# A nanobody against coiled-coil-helix-coiled-coil-helix domain-containing protein 7

The surface this nanobody covers on coiled-coil-helix-coiled-coil-helix domain-containing protein 7 consists of two helical stretches and their adjoining loops. One stretch is rich in charged and polar side chains, while the other is largely hydrophobic. All structures and binding outcomes described here are computed, not measured.

Target sequence: MMANKSSAQKVRNADSNPCIEESDNSQRCLDAYNYDKNMCSAYFMKYKSCRKYWHDVMLQRKRSGVKPEMPNAEERQQILTALGGKPY

Starting nanobody, numbered sequentially like the target: EVQLVESGGGLVQPGGSLTLSCAASGSIRNILVMAWYRQAPGKKRELVAGITGSGLTLYMDSVKGRFTISRDNAKNSVYLQMNSLRAEDTAVYYCTALNFLTSGSGVKTYWGQGTLVTVSS

The two are predicted to dock like this:
């Protein structure tokens, strides 16, 4: 059971990590430019903005007693669709 | 349930300004985002600007620098200041509130009645 916790968390990473795409894009940039951070600053900024946005959403849901506090992937897509796209 | 009442639309010349207002009432604690959408004749509805409860804002590219969304938490109201108006800004503008559901999962969007903005010489 405990030995498979990592596999279960890996399968659910998209549900629990709202910024996995932005994180992956940052990593792809670093790989492409031999870890030249100056070439990838726009991707870092998008990742940071993504984390701020969903953190703010999570805090409001927490204050209202809604579970899960971090919206799951389906709810996040509904929110982004209602906004007309990513605000990051 | 959330009720939204818009005001401030009208006729304005190109380069002019208008302020739209939207007052929210009802189940306002569950509002995640208040936003302005617009729909011009023959076009799809599009997001103009949005604001979270903590004040994070977003804008469509074509209005950045010209439009400002703001909120007044004491009045449960949001405002859209529209400057340097252009003919392509002519549309019905809708106030919206995106609410999380307390019974079940998901979100729901509430819409106001719309207010017409016409930019014409």
């Amino acid at each position: 059971m405990m030995a498979n916790k990592s596999s279960a968390q890996k399968v659910r990473n998209a549900d629990s990590n709202p910024c996995i795409e932005e994180s992956d894009n940052s990593q792809r940039c670093l790989d492409a430019y031999n870890y030249d951070k100056n070439m990838c600053s726009a991707y870092f900024m998008k990742y940071k903005s993504c984390r701020k946005y969903w953190h703010d959403v999570m805090l409001q849901r927490k204050r209202s007693g809604v579970k899960p506090e971090m919206p799951n992937a389906e709810e996040r897509q509904q929110i982004l669709t209602a906004l007309g796209g990513k605000p990051y | 349930e959330v009720q939204l009442v818009e005001s401030g639309g009208g006729l304005v010349q190109p380069g002019g300004s208008l302020t739209l207002s939207c007052a929210a009432s009802g189940s306002i604690r569950n509002i995640l985002v208040m936003a302005w959408y617009r729909q011009a004749p023959g076009k799809k509805r599009e997001l103009v600007a949005g604001i979270t409860g903590s004040g994070l804002t977003l804008y469509m590219d074509s209005v950045k620098g010209r439009f400002t969304i703001s909120r007044d938490n004491a009045k449960n109201s949001v405002y859209l200041q529209m400057n340097s108006l252009r003919a392509e800004d002519t549309a019905v503008y809708y106030c919206t509130a995106l609410n999380f559901l307390t019974s079940g999962s998901g979100v729901k969007t509430y819409w106001g009645q719309g207010t017409l903005v016409t930019v014409s010489s």

At the start, binder Leu32 in CDR1 rests against target Val57 and Ile79. CDR2 lies beside target Tyr53 and Asp56, and binder Phe100 in CDR3 sits among target Gln60, Arg61, Ser64 and Val66. Tyr37 of the binder framework hydrogen-bonds to the target backbone at Ala82 and Leu83. Each variant applies its edits to the running best binder.

Variant 1. With Leu58→Phe + Thr102→Ser, computed binding goes up. In CDR2, Leu58 touches target Leu83 and Pro87, whereas Phe58 contacts only Pro87, whose ring may suit an aromatic partner. In CDR3, Ser102 grazes target Val66, where threonine has no steady contact. The backbone hydrogen bond to target Gln60 passes from binder Ile31 to Leu32, and binder Thr52 gains a bond to target Asp56. Both edits carry forward.

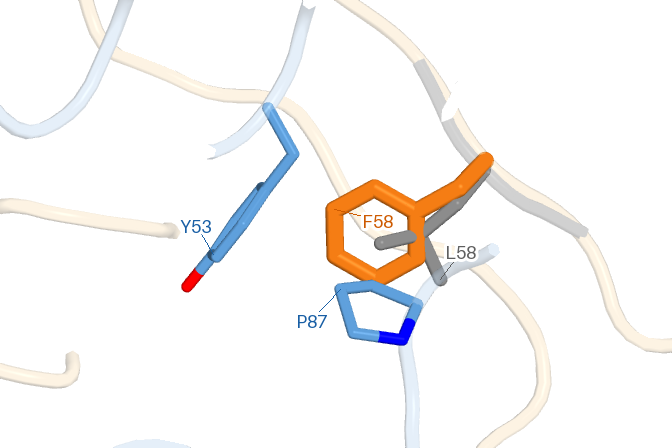
Leu58→Phe near target Tyr53 and Pro87, with the old binder laid onto the new pose, the old side chain gray, the new one orange and target residues blue. Only one of the repeated predictions is pictured each time, with dashes for its possible hydrogen bonds; only those that persist from model to model count as bonds in the text.

Variant 2. Thr52→Pro + Ser54→Thr comes out far behind in the prediction. Both original CDR2 residues hydrogen-bond to target Asp56, and the variant has no reliable bound arrangement. Proline removes a hydroxyl and constrains the backbone, either of which could disturb the loop.

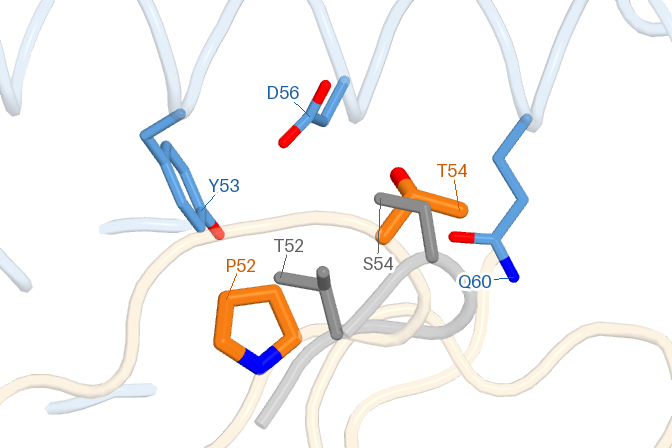
Thr52→Pro + Ser54→Thr, with target Tyr53, Asp56 and Gln60.

Variant 3. For Ile31→Leu + Leu56→Lys, predicted affinity falls steeply. Ile31 in CDR1 only brushes target Gln60, but Leu56 in CDR2 lies against target Lys52 and Tyr53. The variant cannot be placed with confidence, so repulsion between the new lysine and target Lys52 is only a possible cause.

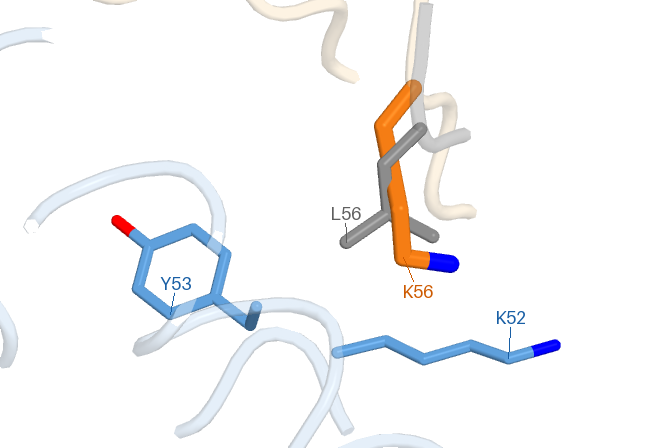
Leu56→Lys beside target Lys52 and Tyr53.

Variant 4. Phe58→Val + Phe100→Ile is greatly inferior by the score. One ring covers target Pro87, and the other meets target Gln60, Arg61, Ser64 and Val66. Smaller, branched hydrocarbons may fill these sites poorly, though no dependable model of the complex emerges to show it.

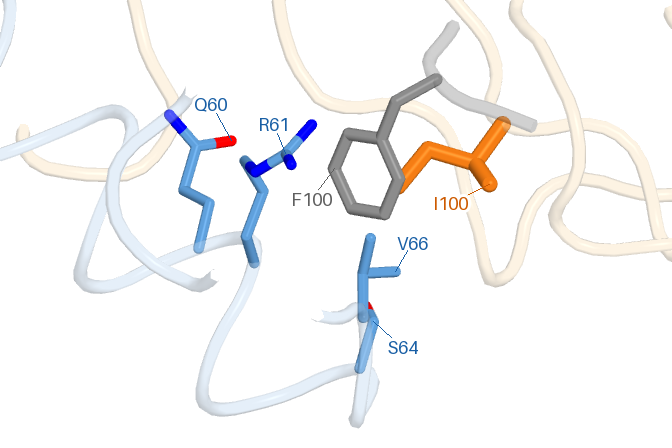
Phe100→Ile laid onto the earlier design's pose, with target Gln60, Arg61, Ser64 and Val66.

Variant 5. Met34→Arg + Ser54→Arg comes out ahead in the prediction. Position 34 in CDR1 has no steady target contact before or after. Arg54 trades serine's hydrogen bond for packing against target Asp56 and Leu59, plausibly helped by the aspartate's opposite charge. Binder Arg29 gains a hydrogen bond to the backbone of target Arg63, although this brings like charges together. The pair joins the running best, with neither edit's share isolated.

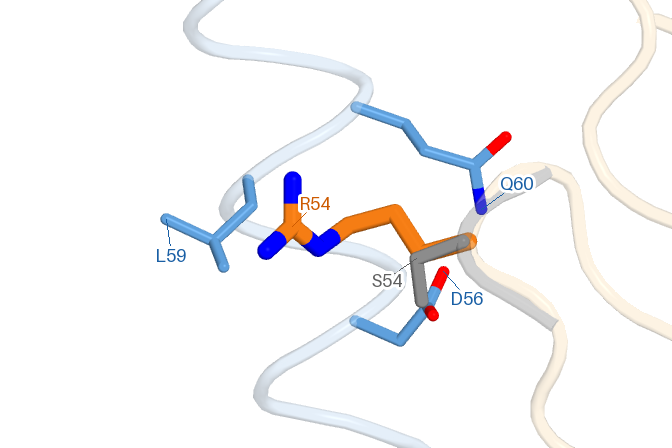
Ser54→Arg near target Asp56, Leu59 and Gln60.

Variant 6. Gly55→Tyr + Thr109→Val leaves computed binding about level. Gly55 in CDR2 skims target Asp56, and tyrosine finds no lasting partner. Either residue at 109 in CDR3 only just reaches target Ala82. Both positions appear peripheral, and the edits are not kept.

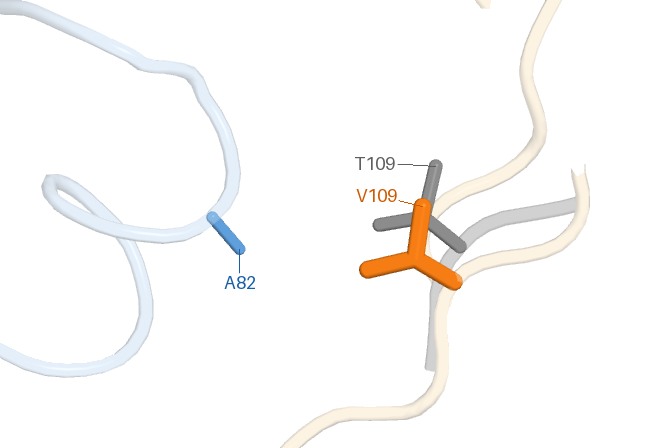
Thr109→Val beside target Ala82.

Variant 7. With Gly53→Arg + Arg54→His, computed binding goes down. In CDR2, Arg53 leans on target Gln60, which glycine hardly reaches. His54 retains contact with target Asp56 and Leu59, adds Gln60 and hydrogen-bonds to Asp56. These richer contacts do not explain the loss.

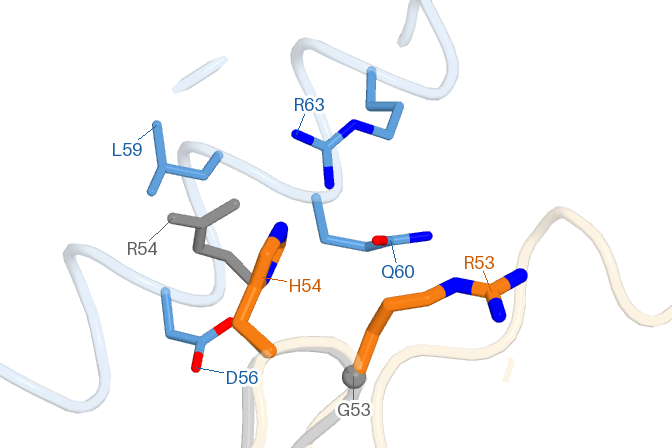
Gly53→Arg + Arg54→His among target Asp56, Leu59, Gln60 and Arg63.

Variant 8. Predicted affinity falls sharply with Leu56→Phe + Phe58→Leu. The exchange puts a ring at the position facing target Lys52 and Tyr53 and removes the one on target Pro87. No trustworthy binding geometry results, suggesting that these hydrophobic side chains are not interchangeable.

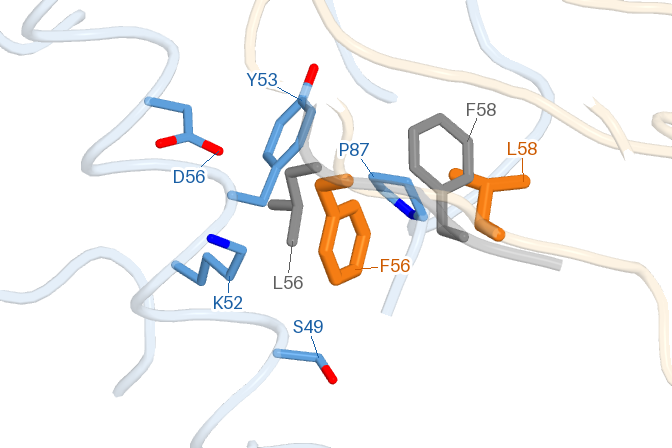
Leu56→Phe + Phe58→Leu, with target Lys52, Tyr53, Asp56 and Pro87.

Variant 9. Leu98→Trp + Gly106→Gln, both in CDR3, finishes far behind in the prediction. Leu98 contacts target Leu83, and tryptophan extends this to Ala82, while Gln106 loses glycine's faint touch on target Gln78. Binder Arg29 also loses its bond to target Arg63. The bulky indole may shift the binder, but the contacts give no clear cause.

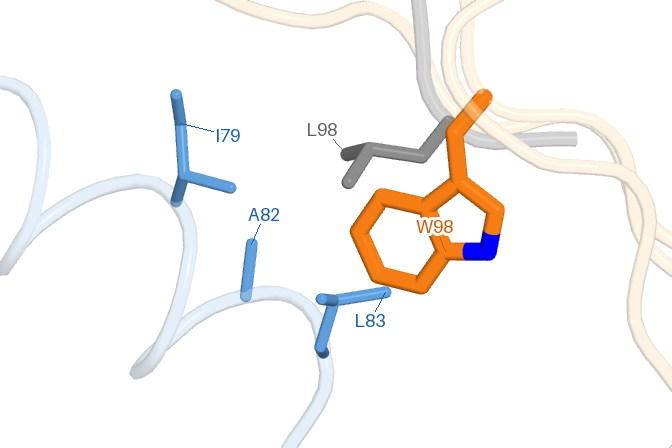
Leu98→Trp near target Ile79, Ala82 and Leu83.

Variant 10. Arg54→Ser + Phe58→Leu, which restores two starting residues, is far inferior by the score. Ser54 touches target Asp56 without a hydrogen bond and gives up Leu59. Leu58 still meets target Pro87, perhaps less snugly than a flat ring does. Either edit, or both, could be responsible.

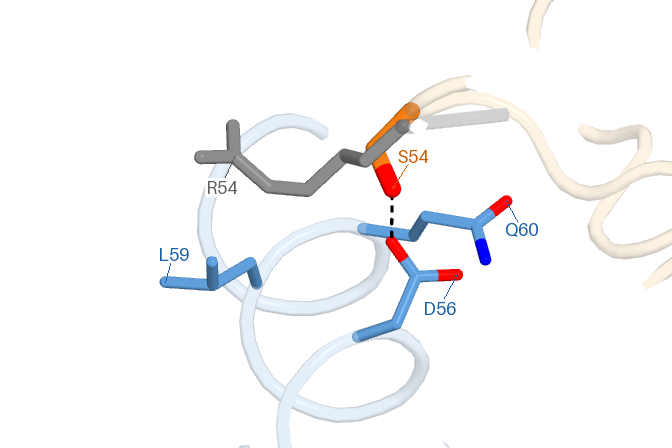
Arg54→Ser, with target Asp56, Leu59 and Gln60.

Variant 11. Under Thr52→Ala + Phe58→Ile, computed binding goes down a long way. Thr52 lies against target Tyr53 and Asp56 and hydrogen-bonds to the latter, which alanine's side chain cannot do. Isoleucine offers target Pro87 no aromatic face. Both losses may matter, but the variant's placement is uncertain.

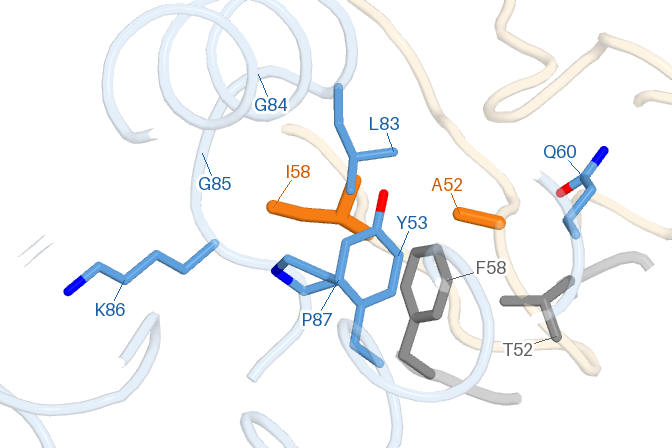
Thr52→Ala + Phe58→Ile, with target Tyr53, Gln60 and Leu83 through Pro87.

Variant 12. Leu56→Ile + Gly106→Arg roughly ties with the running best in the prediction. Packing at position 56 moves from target Lys52 and Tyr53 to Asp56, and Arg106, like glycine, scarcely meets target Gln78. A similar aliphatic side chain seems acceptable at 56, but neither edit is retained.

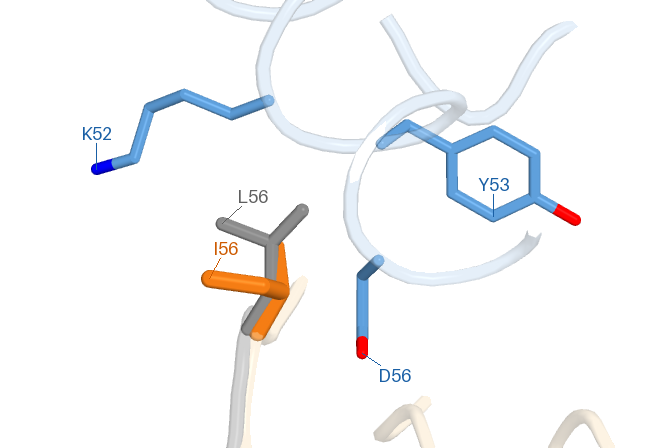
Leu56→Ile beside target Lys52, Tyr53 and Asp56.

Variant 13. After Arg54→Lys + Gly106→Leu, predicted affinity is essentially unchanged. Lysine preserves arginine's positive charge and its contacts with target Asp56 and Leu59, which probably makes it a fair substitute. Position 106 remains at the fringe of target Gln78. The running best stands.

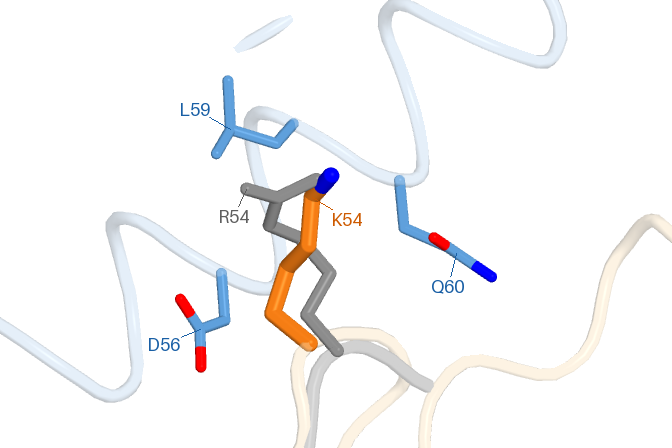
Arg54→Lys near target Asp56, Leu59 and Gln60.

Variant 14. Thr52→Arg + Arg54→Tyr falls far behind in the prediction. Both original residues contact target Asp56, threonine with a hydrogen bond. Two large replacements may crowd this part of the helix, although the variant yields no credible complex to inspect.

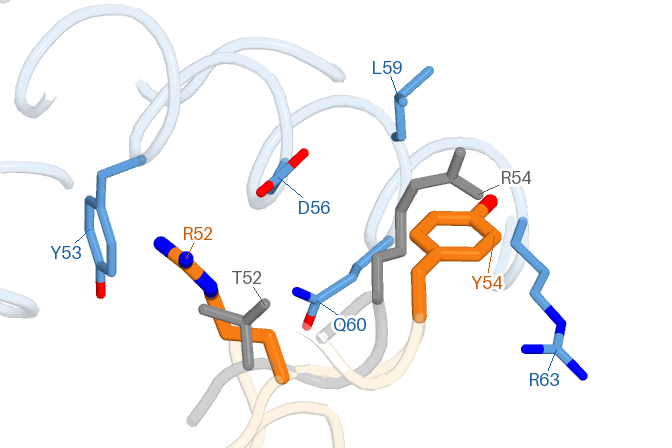
Thr52→Arg + Arg54→Tyr among target Tyr53, Asp56, Leu59, Gln60 and Arg63.

Variant 15. With Phe58→Gly + Phe100→Tyr, predicted affinity falls heavily. Glycine leaves no side chain for target Pro87, and tyrosine adds a hydroxyl to the ring lying against target Gln60, Ser64 and Val66. The bound arrangement is unresolved, but the loss fits the earlier variants that replace Phe58.

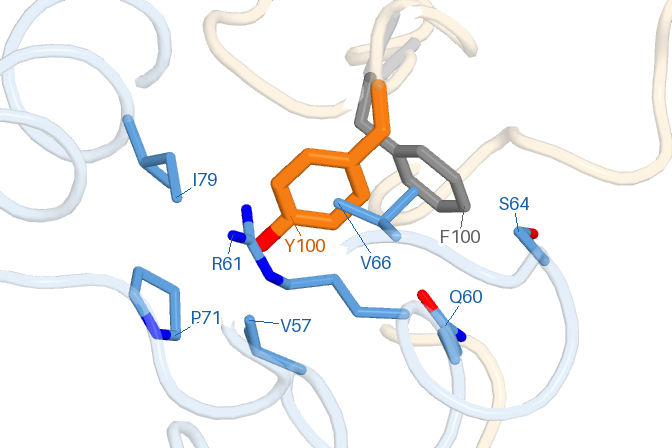
Phe100→Tyr, with target residues including Gln60, Arg61, Ser64 and Val66.

Variant 16. With Arg54→Thr + Phe100→Asn, predicted affinity rises. Thr54 leaves target Leu59, hydrogen-bonds to Asp56 and touches Gln60. Asn100 exchanges the ring's contacts for a hydrogen bond to target Arg61 and packing against Ile79. Binder Gly53 gains a backbone bond to target Gln60, while binder Arg29 releases target Arg63. Short polar groups appear to complement the charged helix, though the two effects cannot be separated. Both edits are kept, and the tolerance of Thr54 here points to proline as the likelier trouble in variant 2.

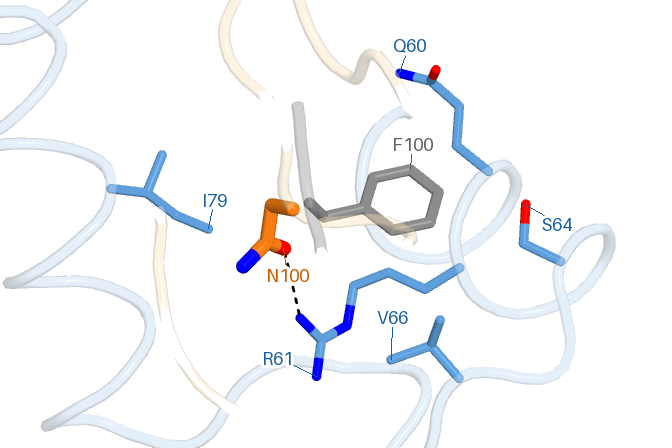
Phe100→Asn among target Gln60, Arg61, Ser64, Val66 and Ile79.

The overall best is variant 16, which differs from the start by Met34→Arg + Ser54→Thr + Leu58→Phe + Phe100→Asn + Thr102→Ser. It comes out far ahead of the starting design in the prediction, and its interface is modelled with moderate confidence.

Final sequence: EVQLVESGGGLVQPGGSLTLSCAASGSIRNILVRAWYRQAPGKKRELVAGITGTGLTFYMDSVKGRFTISRDNAKNSVYLQMNSLRAEDTAVYYCTALNNLSSGSGVKTYWGQGTLVTVSS

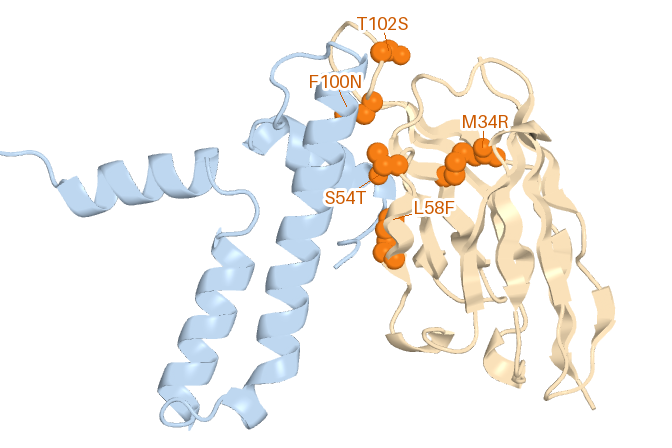
The whole final complex, with the target pale blue, the binder pale orange and side chains that differ from the start as orange spheres.

On the polar helix, the predictions favor compact hydrogen-bonding residues: binder Thr52 and Thr54 at target Asp56, binder Asn100 at target Arg61, and the backbones of binder Leu32 and Gly53 at target Gln60. Position 54 also accommodates arginine or lysine, and the advantage of Thr54 and Asn100 is seen only as a pair.

For packing, they favor phenylalanine at binder 58 against target Pro87, and leucine or isoleucine at binder 56. Binder Leu32, Tyr37, Leu98 and Val107 together cover the hydrophobic patch of target Val57, Ile79, Ala82 and Leu83. Edits at the marginal binder positions 55, 106 and 109 bring no predicted gain.

The clearest things to avoid are replacing binder Thr52 or Phe58. Every variant that does so loses heavily in computed binding, although each carries a second edit. Lysine or phenylalanine at binder 56 and tryptophan at 98 are also disfavored, each on the weaker evidence of one paired variant.